The target is a ferrous iron transporter FeoA-like domain-containing protein from Synechococcales.

Target sequence: MQAALNQDMNLAEAPLDQPLELLSLPSRPSLESRLRAMGVKPGCHLVVMRRGRPGGILHLRMGLLDFMLRRADAAQMEALPLSQNRVEALPDT

Starting binder sequence: EDTKKKVVEALREKGFNELDVKDVEILEEYPIDKNTFIFYLASSKKGKYYILIRRDENGKYEVIQAIKEGGDEEIEFQ

Backbone model:
């Protein structure tokens, strides 16, 4: 089911090439610690660059950092699409 | 073939010595800007791995991460 106003979604099902705001980290302590050490933490912005073969692996990017996550771990990580009307906090102009 | 040899060499530089060139299957190779990212499914007696490798514009290979298929273990090369 796809809703245009997804309030949050898990990272494993997020659309490709869209900026996302991460809301949570996986529960495995060693993975959580590693992600935090890389700067991957709630509030950071990520893009899903590629999905590998089914059942497996996402290639993610945060700024200049590239890394992989298992789908099972990414499914524990909630995110919000920044391209929806979640927020246009850029005062831009 | 030459790509597989360089991949195995890069892995061995990181201390991962369980793969021969013929054990490497290149799943996908795609460019982003000046870099190429490669996903691999590599077989060994200890299982299969997904391996993320960056090939830069000078042809240098950097192993970023390996993840064992079907397990919870991660092999990180930093």
């Amino acid at each position: 089911m796809q809703a245009a106003l997804n309030q949050d979604m898990n990272l494993a099902e997020a659309p490709l090439d869209q900026p996302l705001e991460l809301l949570s980290l996986p529960s495995r302590p060693s993975l959580e610690s590693r992600l935090r050490a890389m700067g991957v933490k709630p509030g950071c912005h990520l893009v899903v660059m590629r999905r590998g073969r089914p059942g497996g692996i996402l290639h993610l990017r945060m700024g200049l950092l590239d890394f992989m996550l298992r789908r099972a771990d990414a499914a524990q990580m909630e995110a919000l699409p920044l391209s929806q009307n979640r927020v246009e906090a850029l005062p831009d102009t | 073939e030459d790509t597989k040899k360089k991949v195995v060499e890069a892995l061995r530089e990181k201390g991962f010595n369980e793969l021969d060139v013929k054990d490497v299957e290149i799943l996908e190779e795609y460019p982003i800007d000046k870099n190429t990212f490669i996903f691999y499914l590599a077989s060994s007696k200890k299982g299969k791995y997904y391996i993320l490798i960056r090939r830069d514009e000078n042809g240098k290979y950097e192993v970023i991460q390996a993840i064992k298929e079907g397990g919870d273990e991660e092999i990180e090369f930093q």

All structures and binding outcomes here are computed predictions, and none has been measured.

## Candidate 1

What does changing binder isoleucine 51 to methionine, glutamine 65 to asparagine and glutamate 74 to tryptophan do to predicted affinity? In the starting design, our current lead, Ile51 grazes target Met68, Gln65 packs against Met68 and hydrogen-bonds to its backbone, and Glu74 forms a salt bridge with target Arg28.

Result: It reduces it. No reliable pose emerges, so the cause is uncertain, though asparagine may be too short for the backbone bond.

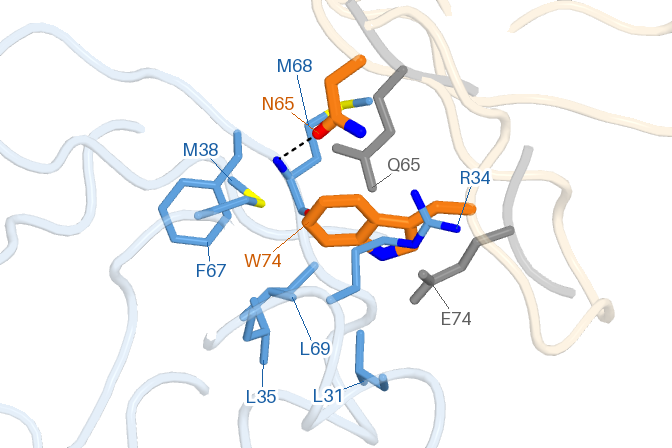
Binder glutamate 74 to tryptophan and glutamine 65 to asparagine near target Arg34, Phe67 and Met68, with old side chains gray, new ones orange and target residues blue. Only one of the repeated predictions is pictured each time, with dashes for its possible hydrogen bonds; the discussion ignores those that don't recur across predictions.

## Candidate 2

Is modelled binding tighter, looser or the same with binder lysine 68 to isoleucine and glutamine 78 to histidine? Lys68 hydrogen-bonds through its backbone to target Arg70, while Gln78 has no lasting contact.

Result: About the same, so the current lead stays. His78 makes no lasting contact either, and Ile68 keeps the bond, which needs no particular side chain.

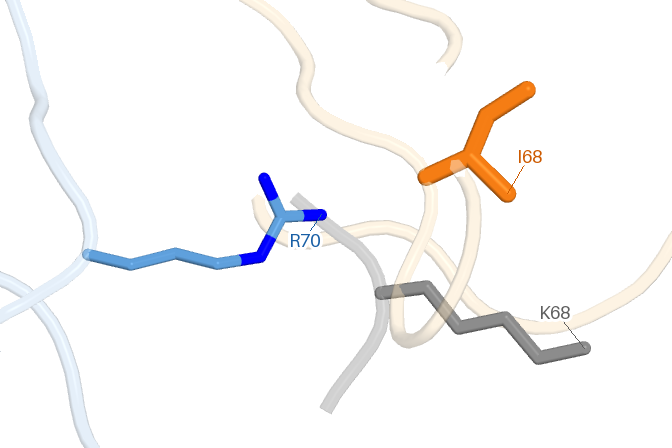
Binder lysine 68 to isoleucine beside target Arg70.

## Candidate 3

Suppose we change binder leucine 27 to alanine and tyrosine 50 to alanine. Leu27 brushes target Arg53, and Tyr50 rests on target Ile57. What happens to binding?

Result: Predicted binding stays about level, and neither substitution is kept. Ala27 loses its contact but Ala50 still reaches Ile57, suggesting that the aromatic ring adds little.

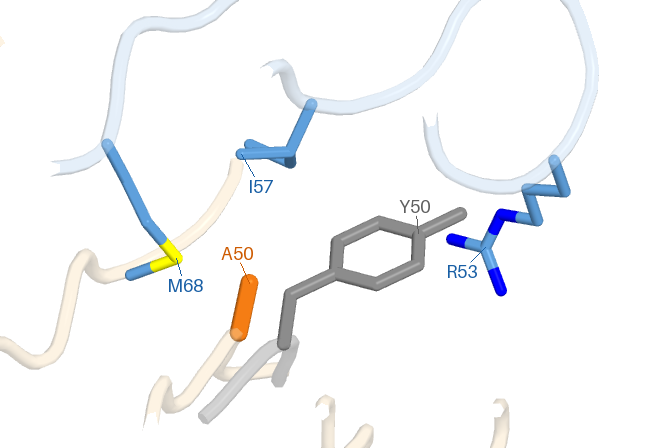
Binder tyrosine 50 to alanine near target Arg53, Ile57 and Met68.

## Candidate 4

What would you expect from binder leucine 27 to asparagine and aspartate 33 to glutamate? The old residues only skim target Arg53 and Arg61, respectively.

Result: No real change in predicted binding, and the current lead stays. Asn27 has no steady partner, while the longer Glu33 forms a salt bridge with Arg61. Binder Ile32 loses its packing on that arginine, which may offset the gain.

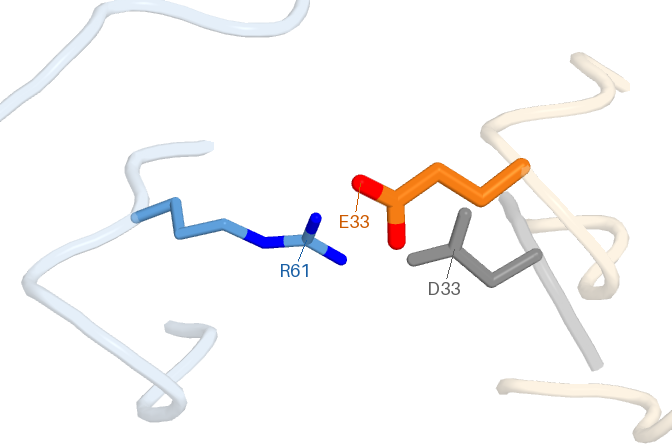
Binder aspartate 33 to glutamate beside target Arg61.

## Candidate 5

Is a binder with glutamine 65 to leucine and lysine 68 to glutamate better than the current lead? Gln65 holds target Met68 by packing and a hydrogen bond, and the backbone of Lys68 bonds to target Arg70.

Result: No, it is predicted to be poorer, with no dependable pose. Leucine's side chain cannot hydrogen-bond. Together with candidate 1, this hints that glutamine's reach and amide both matter, though neither candidate changes it alone.

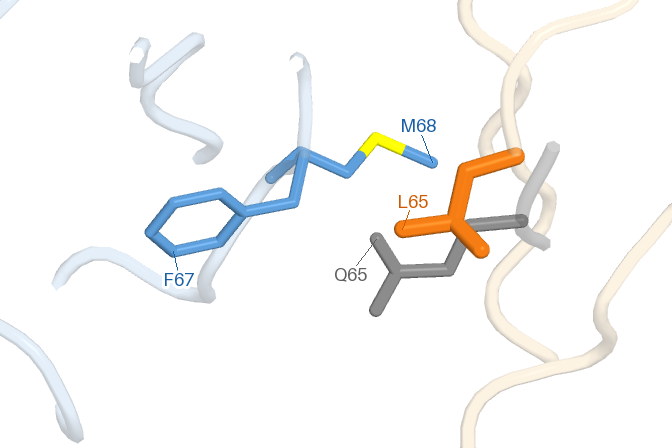
Binder glutamine 65 to leucine near target Phe67 and Met68.

## Candidate 6

How do binder leucine 52 to glutamate and glutamate 74 to lysine affect predicted affinity? Leu52 lies against target His59, Phe67 and Met68. Glu74 pairs with target Arg28 but also sits near the like-charged target Asp73.

Result: They reduce it greatly, and no trustworthy pose remains. Burying a charge on a largely hydrophobic patch is probably costly, and Lys74 may be repelled by nearby target arginines.

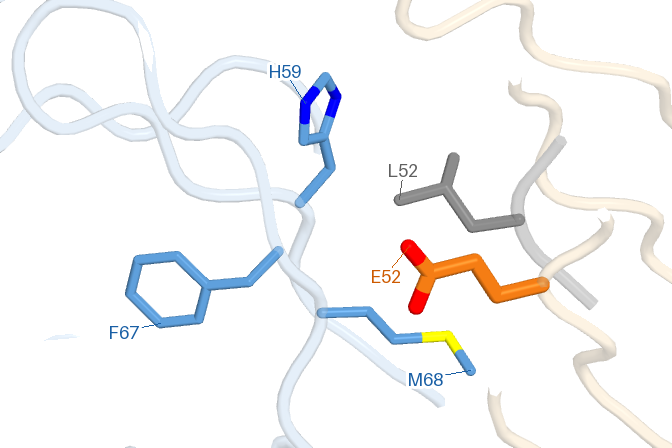
Binder leucine 52 to glutamate near target His59, Phe67 and Met68.

## Candidate 7

What is the verdict on binder glutamate 25 to aspartate and isoleucine 67 to leucine? Glu25 has no regular partner, and Ile67 nestles among target Ile57, Met68 and Arg70.

Result: Much the same predicted binding, so neither is adopted. Asp25 remains uninvolved. Leu67 lets go of Ile57 but retains Met68 and Arg70, apparently enough hydrophobic contact.

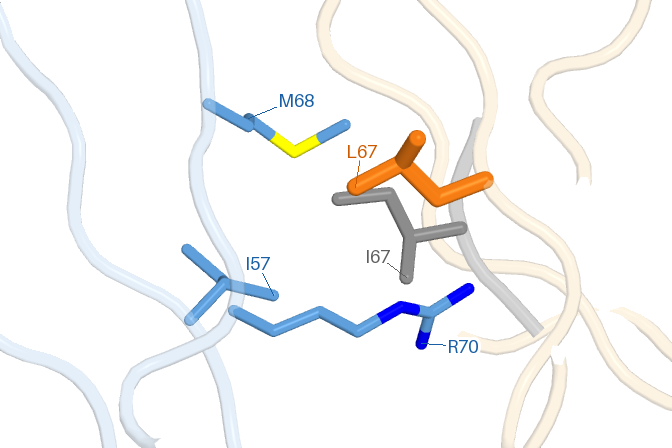
Binder isoleucine 67 to leucine among target Ile57, Met68 and Arg70.

## Candidate 8

What happens with binder isoleucine 67 to methionine and glutamate 74 to asparagine? Ile67 contacts target Ile57, Met68 and Arg70, and Glu74 bridges to target Arg28.

Result: Computed binding stays roughly put, as does the current lead. Met67 packs as leucine does, and Asn74 merely grazes target Arg34. The salt bridge seems dispensable here, perhaps because asparagine also avoids repulsion from target Asp73.

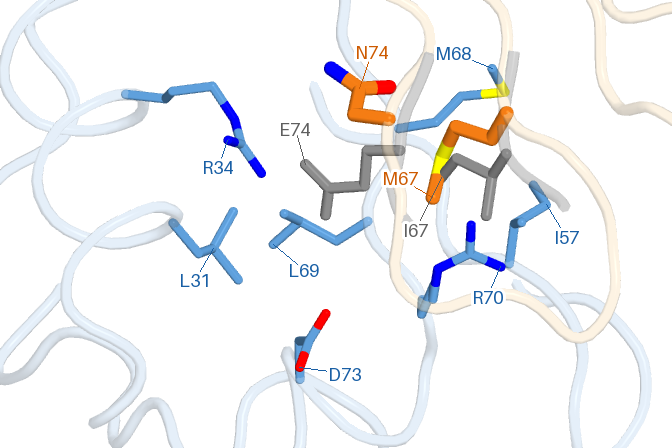
Binder isoleucine 67 to methionine and glutamate 74 to asparagine near target Arg34, Ile57, Met68, Arg70 and Asp73.

## Candidate 9

What should binder threonine 36 to lysine and tyrosine 50 to asparagine do to predicted binding strength? Thr36 has no stable contact, while Tyr50 leans on target Ile57.

Result: They are expected to strengthen it greatly, and this candidate becomes the current lead. Lys36 has no stable contact either, but Asn50 touches both Ile57 and target Met68, and binder Ile32 trades target Arg61 for His59. A compact residue may seat better at position 50, although alanine brings no gain in candidate 3, and the credit cannot be divided between the substitutions.

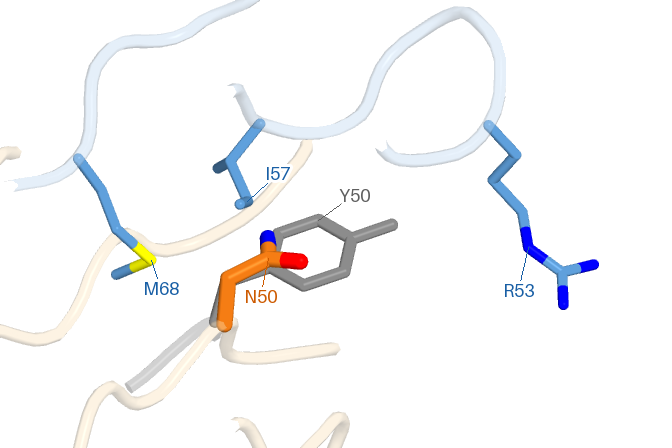
Binder tyrosine 50 to asparagine near target Arg53, Ile57 and Met68.

## Candidate 10

Do binder isoleucine 32 to leucine, phenylalanine 39 to leucine and glutamate 73 to aspartate improve on the current lead? Ile32 packs against target Met49, Arg50 and His59, and Phe39 against target Arg50, Ile57 and Met68. The backbone of Glu73 bonds to target Arg70.

Result: No, the predicted binding is far poorer. Asp73 of the binder keeps the backbone bond, but Leu32 retains only Met49 and Leu39 makes only glancing contacts. Thinner packing is the likely cost.

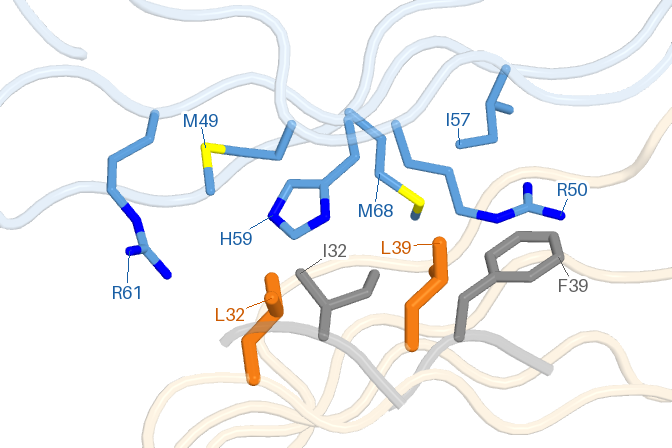
Binder phenylalanine 39 to leucine and isoleucine 32 to leucine near target Met49, Arg50, Ile57, His59 and Met68.

## Candidate 11

What do binder glutamate 28 to leucine and phenylalanine 39 to tyrosine do to modelled affinity? Glu28 forms a salt bridge with target Arg50, and Phe39 covers target Arg50, Ile57 and Met68.

Result: They reduce it sharply. Tyr39 keeps the same partners, while Leu28 hardly reaches Arg50. The lost charge pair may be responsible, or the added hydroxyl may fit badly.

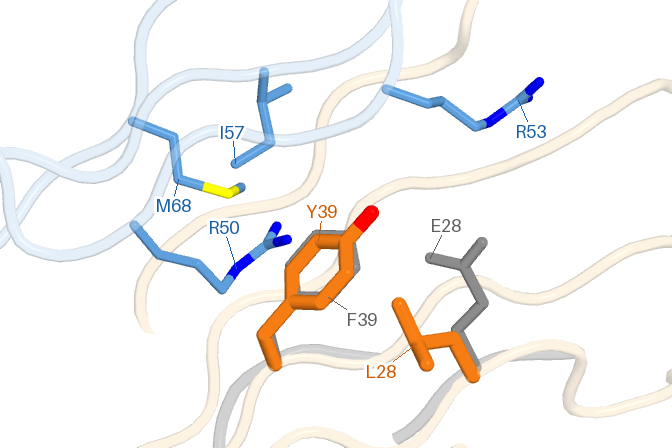
Binder phenylalanine 39 to tyrosine and glutamate 28 to leucine near target Arg50, Arg53, Ile57 and Met68.

## Candidate 12

Is modelled binding tighter, looser or unchanged with binder aspartate 72 to histidine and glutamate 76 to alanine? Asp72 brushes target Arg28 and Arg70. Glu76 packs against target Arg34 and pairs with its charge.

Result: Looser, by prediction, so the current lead stays. His72 settles against Arg28, but Ala76 loses Arg34 entirely. Removing both acids probably suits this arginine-rich surface poorly.

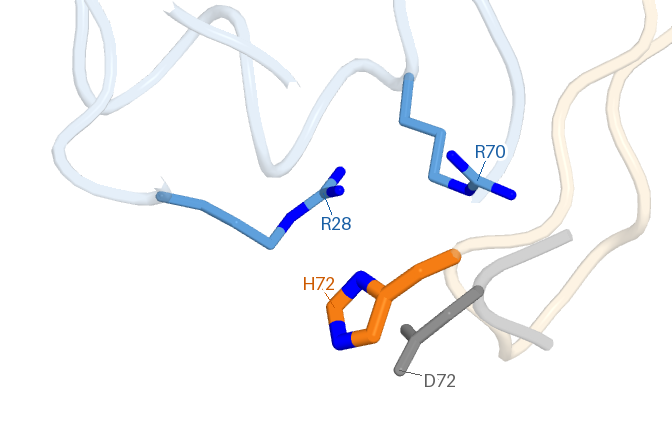
Binder aspartate 72 to histidine near target Arg28 and Arg70.

## Candidate 13

Suppose we change binder glycine 71 to glutamate and glutamate 74 to histidine. The backbone of Gly71 bonds to target Arg70, and Glu74 now bridges to target Arg34. What follows?

Result: Predicted binding decreases greatly. Glu71 keeps the backbone bond, and His74 packs against and hydrogen-bonds to Arg34. Binder Phe39 and Asn50 both lose target Met68, however, perhaps because replacing the flexible loop glycine shifts the fit.

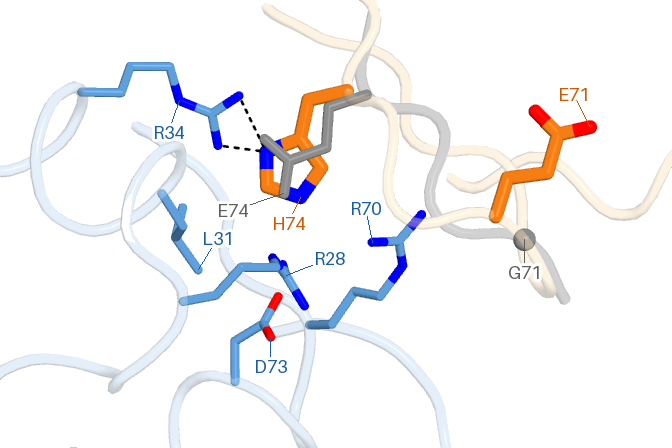
Binder glutamate 74 to histidine and glycine 71 to glutamate near target Arg28, Arg34, Arg70 and Asp73.

## Candidate 14

What would you expect from binder valine 24 to serine, tyrosine 40 to glutamate and glutamate 76 to asparagine? Val24 and Tyr40 have no consistent contacts, while Glu76 packs and forms a salt bridge with target Arg34.

Result: Binding is predicted to strengthen, and all three substitutions enter the current lead. Ser24 stays clear, Asn76 still packs on Arg34, and Glu40 forms salt bridges with target Arg50 and Arg53. Binder Lys36 also pairs with target Asp66, and binder Ile38 meets target His59 and Met68. These gains plausibly outweigh the contacts lost, though no substitution is isolated.

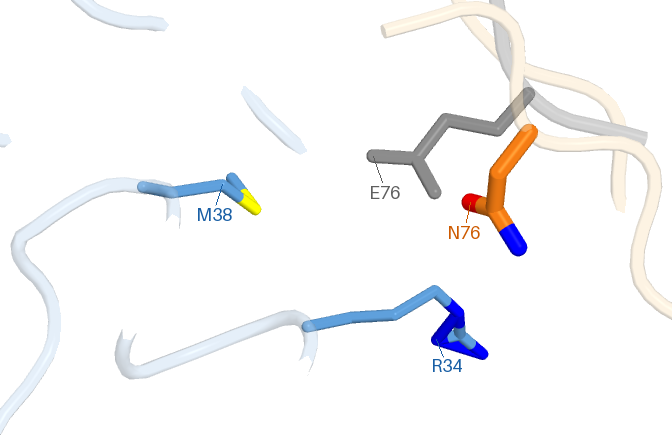
Binder glutamate 76 to asparagine near target Arg34 and Met38.

## Candidate 15

Is a binder with aspartate 23 to asparagine and phenylalanine 77 to glutamate better than the current lead? Both positions lie in loops without steady target contact.

Result: Yes, it is predicted to be better, and it becomes the current lead. Neither new residue engages the target. Binder Ile32 gains target Asp66 and binder Glu73 loses its bond to target Arg70, but these shifts do not clearly explain the improvement.

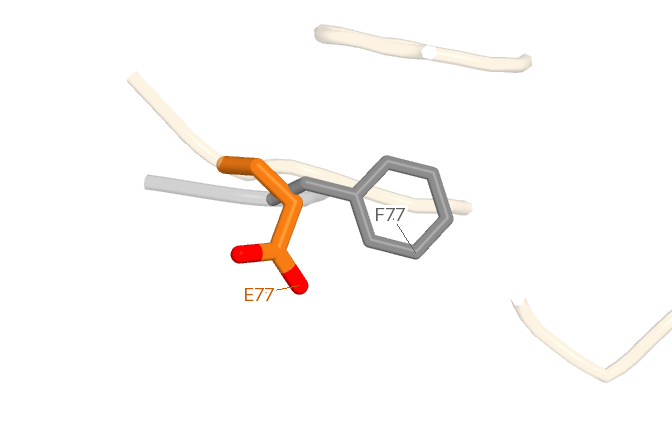
Binder phenylalanine 77 to glutamate, with no target residue close enough to draw.

## Candidate 16

How do binder glutamate 69 to aspartate and glycine 71 to tyrosine affect predicted affinity? Glu69 bridges to target Arg53 and rests on target Gly56, while Gly71 bonds through its backbone to target Arg70.

Result: They reduce it, and neither is kept. Tyr71 preserves the bond, but Asp69 only skims target Gly55, Gly56 and Arg70. Aspartate seems too short for Arg53, and losing the glycine may also hurt.

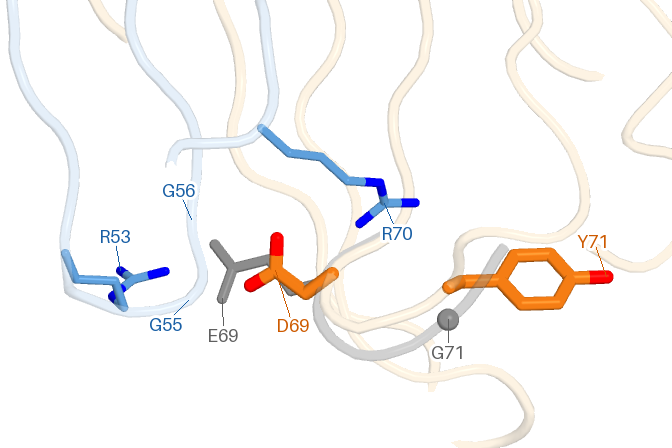
Binder glutamate 69 to aspartate and glycine 71 to tyrosine near target Arg53, Gly55, Gly56 and Arg70.

## Candidate 17

What is the verdict on binder leucine 52 to tryptophan and glutamate 73 to isoleucine? Leu52 now lightly touches target Asp66, Phe67 and Met68, and Glu73 grazes target Arg70.

Result: Much looser predicted binding. Ile73 still grazes Arg70, while Trp52 presses on Asp66 and Met68, and binder Ile32 loses Asp66. The large ring may crowd a site better suited to a moderate hydrophobic residue.

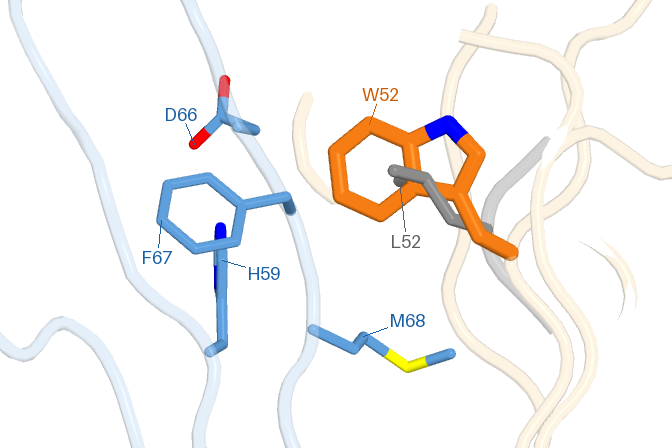
Binder leucine 52 to tryptophan near target His59, Asp66, Phe67 and Met68.

## Candidate 18

What happens with binder isoleucine 32 to leucine, glutamate 40 to leucine and asparagine 50 to glutamine? Ile32 sits against target His59 and Asp66, Glu40 pairs with target Arg53, and Asn50 touches target Ile57 and Met68.

Result: Computed binding falls steeply. Leu32 and Gln50 keep their partners, but Leu40 has none, and binder Glu69 also loses its salt bridge to Arg53. Leaving that arginine without either acid is a likely cause.

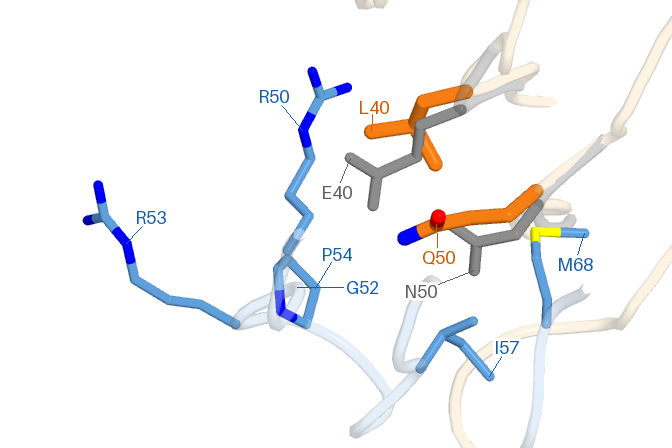
Binder asparagine 50 to glutamine and glutamate 40 to leucine near target Arg50, Arg53, Ile57 and Met68.

## What the target favors

The best design is candidate 15, which combines the substitutions of candidates 9, 14 and 15. It has a confidently modelled interface and is predicted to bind far better than the start.

Final binder sequence: EDTKKKVVEALREKGFNELDVKNSEILEEYPIDKNKFIFELASSKKGKYNILIRRDENGKYEVIQAIKEGGDEEINEQ

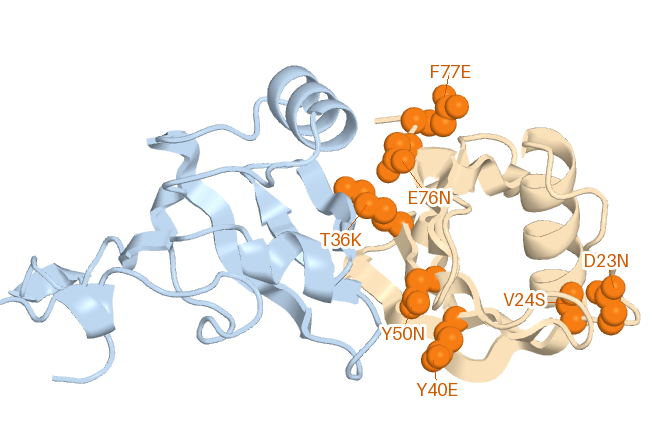
The whole final complex, with the target pale blue, the binder pale orange and side chains that differ from the start as orange spheres.

The predictions favor close packing on the target's Ile57, His59 and Met68, supplied by binder Ile32, Ile38, a compact Asn50 and a hydrophobic residue at 67, where isoleucine, leucine and methionine all serve. Binder Gln65 adds an amide that reaches the backbone of target Met68, and the binder backbone at 68 and 71 bonds to target Arg70.

Around this center, they favor complementary charges: binder Glu40 and Glu69 for target Arg53, binder Glu74 for target Arg34 and Arg70, and binder Lys36 for target Asp66. Binder Asn76 offers Arg34 a neutral hydrogen-bonding partner.

Since substitutions always come in groups, the warnings are tentative. The predictions disfavor charge or great bulk at binder position 52, leucine at 32, tryptophan, lysine or histidine at 74, and replacing Phe39, Gln65 or Gly71. They also disfavor removing or shortening the glutamates that face target Arg50 and Arg53.